# Side-chain changes at a nanobody interface with CcmA

The starting design is a 124-residue nanobody that rests all three of its CDR loops against the strands of its target, the cell shape determination protein CcmA from a Halobacteriovoraceae bacterium. All structures and binding outcomes here are computed by a structure prediction model, not measured.

Target sequence: MKESDFKSLNFTLLGKNSEYEGDLRISGDTVVNCRVKGTLTILDGAKLTLEREAFVEGSIYCQDIEIFGEVKGSISASGSMTVRASGRVSGIINAQNLSVYPGALLNIEGKAQDQTVS

Starting nanobody: QVQLVESGGGLVQAGGSLRLSCAASGRTELIYAMGWFRQAPGKEREFVAAIERPGGRTYYADSVKGRFTISRDNAKNTVYLQMNSLKPEDTAVYYCAAGNFPRPVSIEENYQYWGQGTQVTVSS

Backbone model:
Amino acid sequence: MKESDFKSLNFTLLGKNSEYEGDLRISGDTVVNCRVKGTLTILDGAKLTLEREAFVEGSIYCQDIEIFGEVKGSISASGSMTVRASGRVSGIINAQNLSVYPGALLNIEGKAQDQTVS
Amino acid sequence: QVQLVESGGGLVQAGGSLRLSCAASGRTELIYAMGWFRQAPGKEREFVAAIERPGGRTYYADSVKGRFTISRDNAKNTVYLQMNSLKPEDTAVYYCAAGNFPRPVSIEENYQYWGQGTQVTVSS
Repeated sequence: MKESDFKSLNFTLLGKNSEYEGDLRISGDTVVNCRVKGTLTILDGAKLTLEREAFVEGSIYCQDIEIFGEVKGSISASGSMTVRASGRVSGIINAQNLSVYPGALLNIEGKAQDQTVS
Repeated sequence: QVQLVESGGGLVQAGGSLRLSCAASGRTELIYAMGWFRQAPGKEREFVAAIERPGGRTYYADSVKGRFTISRDNAKNTVYLQMNSLKPEDTAVYYCAAGNFPRPVSIEENYQYWGQGTQVTVSS
């Protein structure tokens, strides 16, 4: 993350030189660029972004999520789930809308109402 | 995609105890929270208790706090409501509910799945 990103956004950043294990509950827009083992919960309808070095093993609960990194486990998104070209998702998902970019790898069982391939 | 089956209701004297169970099946990996609501005849359905999957945080309506305990067995995908010091006012149909999203647990509209209900009757 560049310094200007902090000035322009009110958000939580979990940077690449960290690891977390357990249950994380975060209010507000959140960017993860590290390893998380356990549960990641994004409250209040905020957006979750998993950057390229993110690796989440466990459960994700959120509204909107954009994935450049890797998830193994489950994702429960009440809104949009977007898997970018570098994104890797395996497990069980639930999303209202699913957008999958060319290059993304998904090995999932899930339900989405609207699916878009870009 | 989630089915909920309640059990454990019945008739009990005031001051007694009952334990309700709610077994979840299906896509249970997506469940964020499970809870109990109750509806007495002629009244609106009201929140009783809930438990979140992450961290196991519990929530109680003021009217049951200290008397009821919600707990869960993750291996069995089952939630329990231990009801102690029961009063006639606790008489109601008790419904188990499950929701997939991190929203306030005391609001029934945030729950996508519901059980059939189990009758609890507390005699004086």

Numbering is sequential along each chain, with no antibody scheme, and residues belong to the binder unless marked as the target's.

In CDR1, Glu29 lies against target Ile92, and Leu30 nestles among target Ser76, Ile92, Ile93 and Asn94. Tyr32, Pro54 and Pro102 gather around target Tyr61, which also hydrogen-bonds to the backbone of Ile31. In CDR2, Glu52 forms a salt bridge with target Arg25, while Arg57 brings a like charge close to it. In CDR3, Phe101 covers target Ser76, Ala77 and Ser78.

## CDR1 and its neighbours around target Tyr61 and Ile92

The first candidate has tryptophan in place of Ile31, leucine in place of Tyr32 and glutamine in place of Arg57. Its predicted affinity stands far below that of the baseline, meaning the best design so far, here the starting one. The model cannot place it reliably, so its contacts are unknown. Losing the ring that meets target Thr41 and Tyr61 may matter, as may the added bulk at position 31, but these effects cannot be separated.

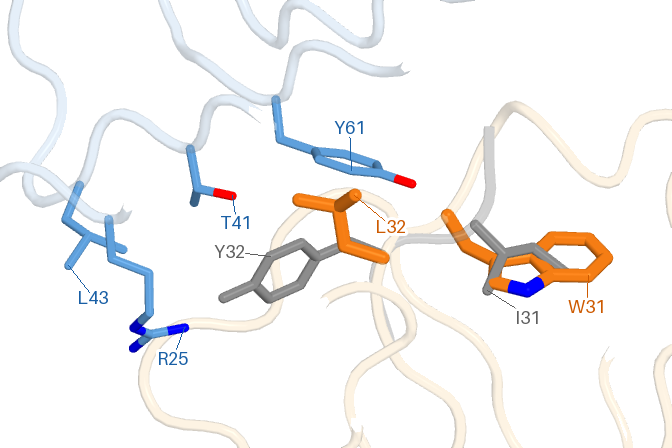
Leucine in place of Tyr32 and tryptophan in place of Ile31 are overlaid on the baseline pose near target Arg25, Thr41 and Tyr61, with old side chains gray, new ones orange and target residues blue. Here and below, any dashes link polar atoms that lie close in one sampled model; the description keeps to bonds found in a majority of the models.

Putting alanine in place of Leu30, histidine in place of Tyr32 and aspartate in place of Phe101 is expected to make binding much weaker. No dependable pose emerges. All three original side chains lie against the target, so smaller or more polar replacements plausibly remove too much nonpolar surface.

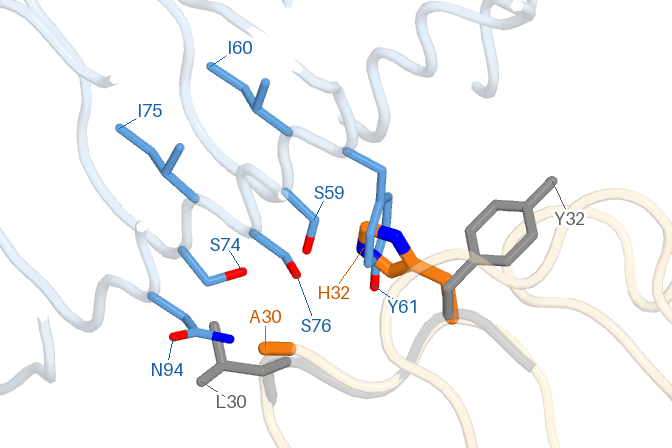
Alanine in place of Leu30 and histidine in place of Tyr32 are overlaid on the baseline pose beside target Tyr61, Ser76 and Asn94.

For the candidate with serine in place of Arg57, leucine in place of Tyr59 and valine in place of Phe101, computed affinity falls sharply. Its placement is uncertain. In the baseline, Arg57 leans on target Arg25 and Tyr59 only grazes it. Valine may be too short to cover target Ser76 through Ser78, though the CDR2 changes could also contribute.

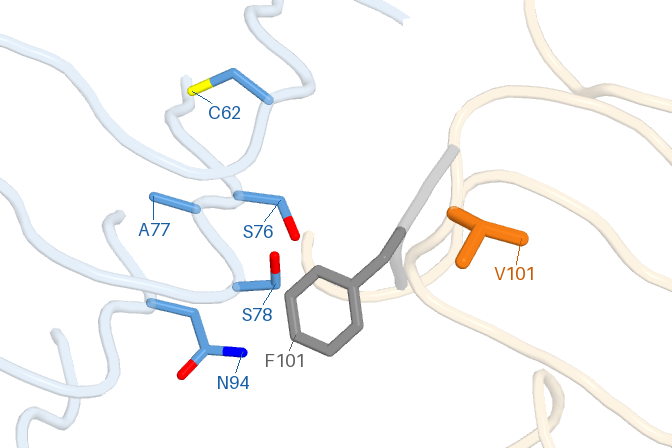
Valine in place of Phe101 is overlaid on the baseline pose by target Ser76, Ala77 and Ser78.

With proline in place of Glu29 and phenylalanine in place of Tyr32, modelled binding appears enhanced. Pro29 keeps the contact with target Ile92, and its backbone gains hydrogen bonds to target Tyr61 and Ser74. Phe32 gives up the hydrogen bond to target Arg25 but still rests on target Thr41 and Tyr61. Proline restricts the backbone and may hold CDR1 in a suitable shape, although neither change is tested alone. Both enter the baseline.

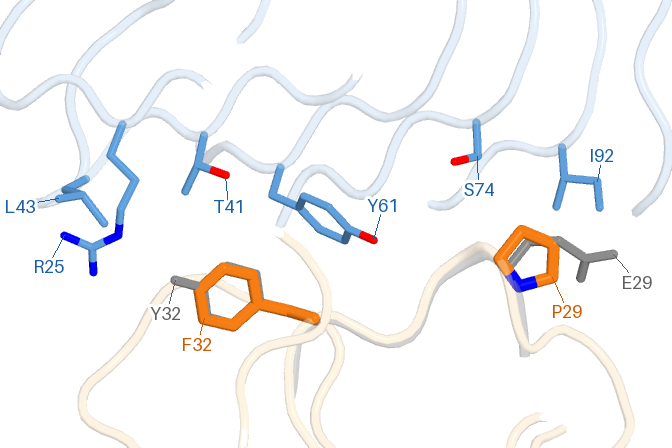
Proline in place of Glu29 and phenylalanine in place of Tyr32 are shown with target Thr41, Tyr61, Ser74 and Ile92.

By the model's reckoning, the candidate with aspartate in place of Arg27, isoleucine in place of Leu30 and tryptophan in place of Ile31 is a much weaker binder than the baseline. Its contacts cannot be assigned with confidence. Arg27 hydrogen-bonds to the backbone of target Ile93 in the baseline, a role that the short, acidic aspartate is unlikely to fill. The other changes keep hydrophobic character but alter shape, which may disturb the fit of CDR1.

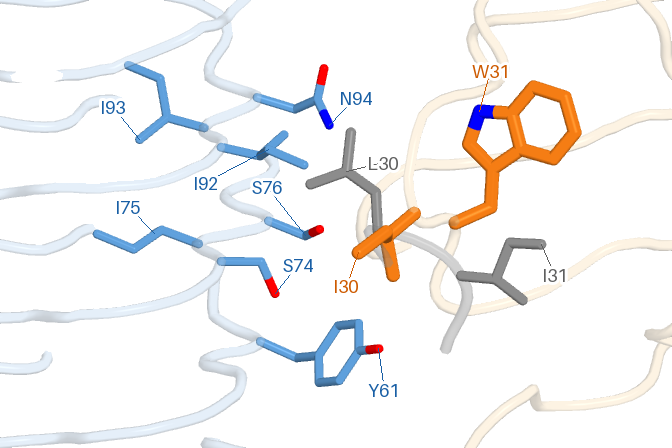
Isoleucine in place of Leu30 and tryptophan in place of Ile31 are shown with target Tyr61, Ser76 and Ile92.

With tryptophan in place of Arg27, methionine in place of Phe32 and valine in place of Pro102, predicted affinity stands far below that of the baseline. The model settles on no clear arrangement. Phe32 and Pro102 both press against target Thr41 and Tyr61, so exchanging both rings may loosen this shared patch. The part played by Trp27 is unknown.

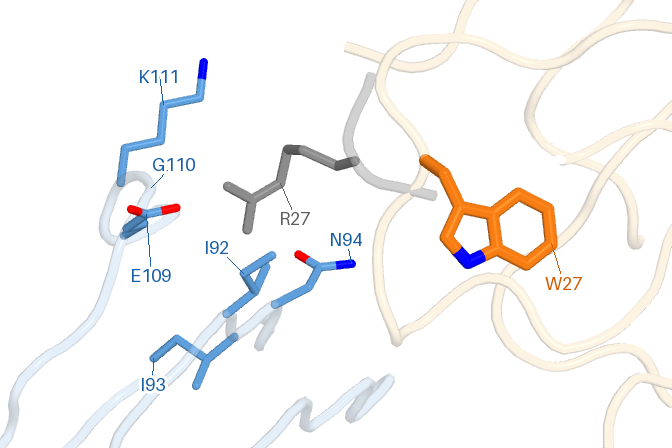
Tryptophan in place of Arg27 is overlaid on the baseline pose near target Ile92, Ile93 and Gly110.

Introducing glycine in place of Leu30 and tryptophan in place of Phe101 is predicted to weaken binding greatly. The resulting complex is too uncertain to interpret. Glycine removes the side chain that meets target Ser76 and Ile92 and makes the loop more flexible, while tryptophan may be too large for the site of Phe101.

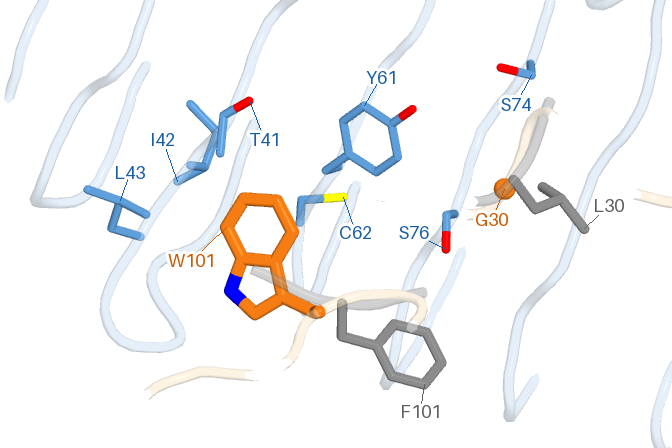
Glycine in place of Leu30 and tryptophan in place of Phe101 are overlaid on the baseline pose with target Thr41, Tyr61 and Ser76.

For the candidate with phenylalanine in place of Pro29, isoleucine in place of Leu30 and lysine in place of Arg57, computed affinity falls steeply. It has no trustworthy pose. Lysine preserves the charge that sits beside target Arg25, so the likelier causes are the loss of proline's constraint and the different branching at position 30.

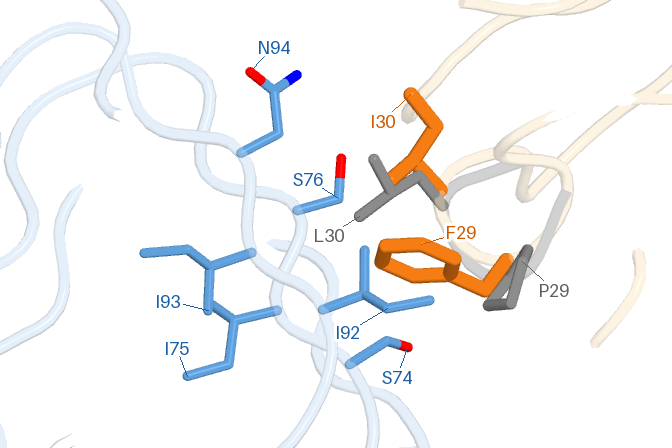
Phenylalanine in place of Pro29 and isoleucine in place of Leu30 are overlaid on the baseline pose beside target Ser74, Ser76 and Ile92.

## The surface around target Ser76

With leucine in place of Asn100, predicted binding appears enhanced. The backbone at this CDR3 position hydrogen-bonds to target Ser76 both before and after, so the contacts do not explain the gain. A nonpolar side chain may simply cost less than an amide to withdraw from water. Leu100 joins Pro29 and Phe32 in the baseline.

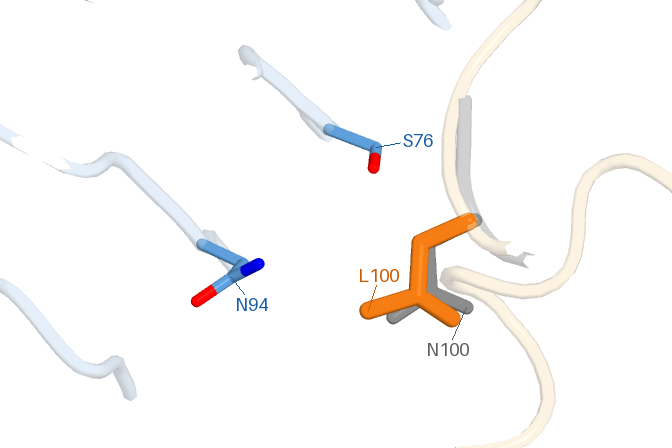
Leucine in place of Asn100 is shown with target Ser76 and Asn94.

The model rates the candidate with histidine in place of Arg27 and tyrosine in place of Phe101 a far weaker binder than the baseline. Its position on the target is unresolved. In the current baseline, Arg27 hydrogen-bonds to the backbones of target Ile93 and Glu109 and lies against target Gly110. Histidine may not reach as far, or the added hydroxyl at position 101 may fit poorly.

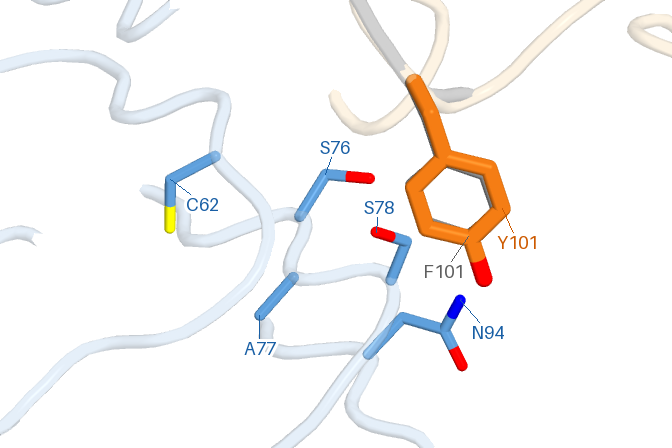
Tyrosine in place of Phe101 is overlaid on the baseline pose by target Ser76, Ala77 and Ser78.

With serine in place of Leu30, predicted affinity stands far below that of the baseline. Ser30 hydrogen-bonds to target Tyr61 and Ser74 and, through its backbone, to target Ser76. However, leucine's packing disappears and the binder shifts: Arg27 loses its bonds to the target backbone, and Pro29 leaves target Ile92. This isolated change suggests that Leu30 seats CDR1, and that new hydrogen bonds do not make up for its hydrophobic bulk.

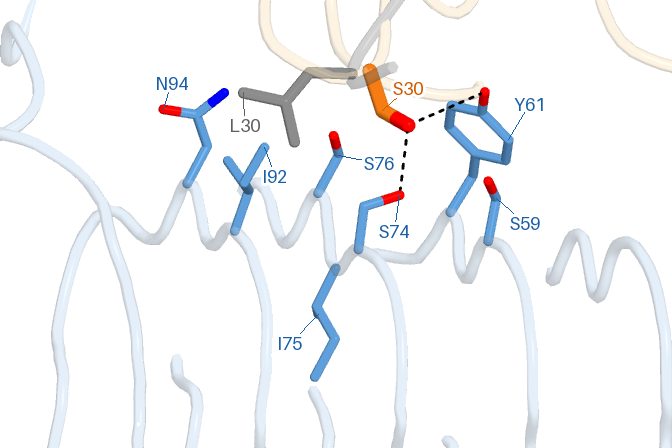
Serine in place of Leu30 is shown with target Tyr61, Ser74, Ser76 and Ile92.

## The flanks at target Gly110 and Arg25

Putting leucine in place of Arg27, isoleucine in place of Phe32 and glutamate in place of Tyr59 is expected to make binding much weaker. The model finds no convincing fit. Leucine cannot supply arginine's side-chain hydrogen bonds, and isoleucine lacks the flat ring that meets target Thr41 and Tyr61. Tyr59 only brushes target Arg25, but its replacement may also matter.

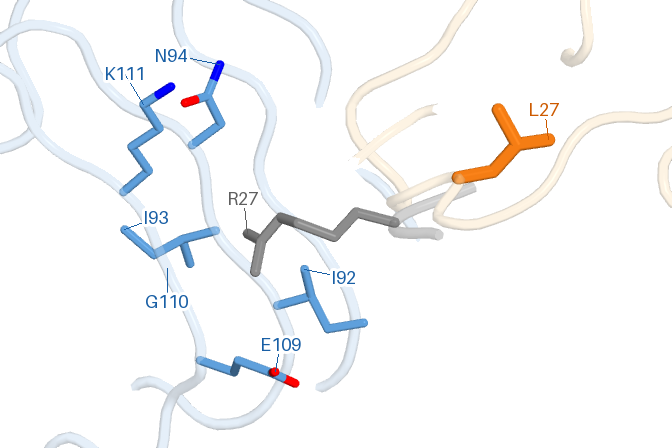
Leucine in place of Arg27 is overlaid on the baseline pose near target Ile93, Glu109 and Gly110.

For the candidate with lysine in place of Arg27, aspartate in place of Arg57 and asparagine in place of Arg103, computed affinity falls. Lys27 rests on target Ile92 without arginine's hydrogen bonds, although Pro29 regains a backbone bond to target Tyr61 that the current baseline lacks. Asp57 could in principle attract target Arg25, yet it makes no lasting contact, and the packing of Arg57 is lost. Asn103 gives up a faint contact with target Ser78. Removing an apparent charge clash thus does not guarantee a gain.

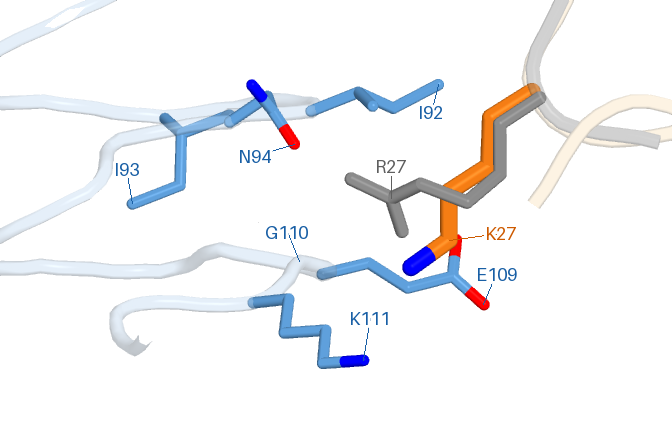
Lysine in place of Arg27 is shown with target Ile92, Ile93 and Glu109.

With lysine in place of Arg27 and leucine in place of Glu52, modelled binding appears greatly diminished. No reliable structure results. Leucine cannot form the salt bridge to target Arg25, which may leave that charge facing Arg57 uncompensated. The previous candidate also has Lys27 and suffers less, which points toward Glu52 without isolating it.

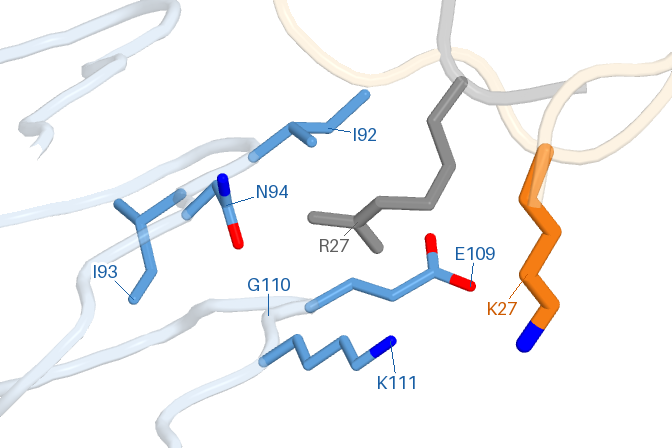
Lysine in place of Arg27 is overlaid on the baseline pose near target Ile92, Glu109 and Gly110.

By the model's reckoning, leucine in place of Arg53 and asparagine in place of Arg57 give a much weaker binder than the baseline. Position 53 loses its marginal contact with target Tyr61, and Asn57 scarcely reaches target Arg25. CDR1 is affected too: Leu30 picks up target Ser59, Tyr61 and Ser74, while Arg27 loses its hydrogen bonds and Pro29 parts from target Ile92. Arginines can stack despite their like charges, so Arg57 may help orient the binder.

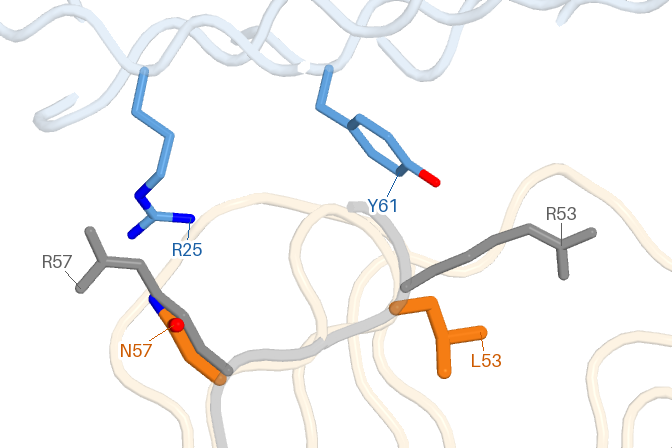
Leucine in place of Arg53 and asparagine in place of Arg57 are shown with target Arg25 and Tyr61.

With tyrosine in place of Arg27, methionine in place of Arg53 and glutamine in place of Arg103, predicted affinity stands above that of the baseline. Tyr27 trades arginine's hydrogen bonds for packing across target Ile92 and Gly110, a surface that plausibly suits a flat ring. Pro29 recovers its backbone bond to target Tyr61. Met53 and Gln103 make no persistent contact, where the arginines only grazed the target. The ring, the lower positive charge or both may be responsible, and all three changes are kept.

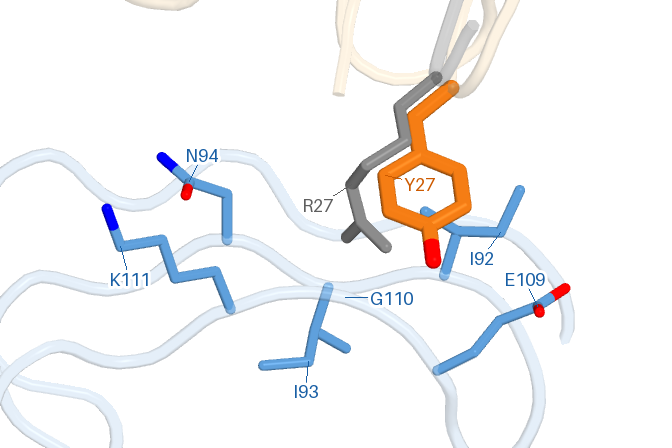
Tyrosine in place of Arg27 is shown with target Ile92, Glu109 and Gly110.

## The whole interface

The best design combines Tyr27, Pro29, Phe32, Met53, Leu100 and Gln103. It is predicted to bind far better than the starting design, and its interface is modelled with confidence.

Final nanobody: QVQLVESGGGLVQAGGSLRLSCAASGYTPLIFAMGWFRQAPGKEREFVAAIEMPGGRTYYADSVKGRFTISRDNAKNTVYLQMNSLKPEDTAVYYCAAGLFPQPVSIEENYQYWGQGTQVTVSS

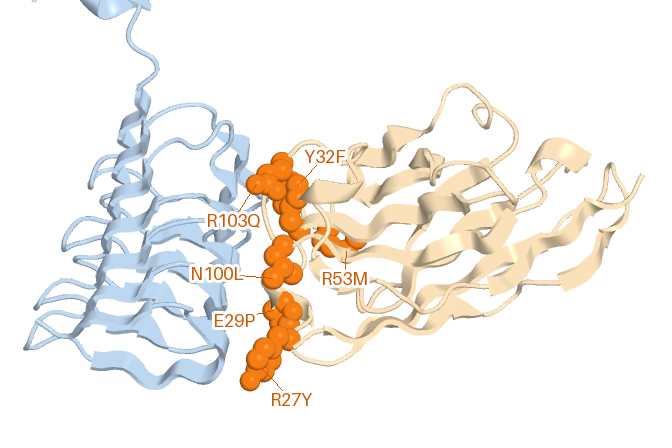
The final complex is shown with the target pale blue, the binder pale orange and the side chains that differ from the start as orange spheres.

The predictions favor a largely nonpolar binding surface supported by backbone hydrogen bonds. The clearest evidence, from single changes, is for leucine at position 30, against target Ser76 and Ile92 through Asn94, and leucine at position 100, which meets target Asn94 in the final complex. Grouped changes support tyrosine at 27, proline at 29 and phenylalanine at 32, the last sharing target Thr41 and Tyr61 with Pro102. They also favor keeping Phe101 over target Ser76 through Ser78, and the acidic Glu52 together with Arg57 at target Arg25.

The predictions argue against a small or polar residue at position 30. Less directly, they disfavor isoleucine there, tryptophan at 31, a nonaromatic side chain at 32, and the replacements tried for Glu52, Arg57, Phe101 and Pro102. Each of these occurs only alongside other changes, so its individual cost remains uncertain.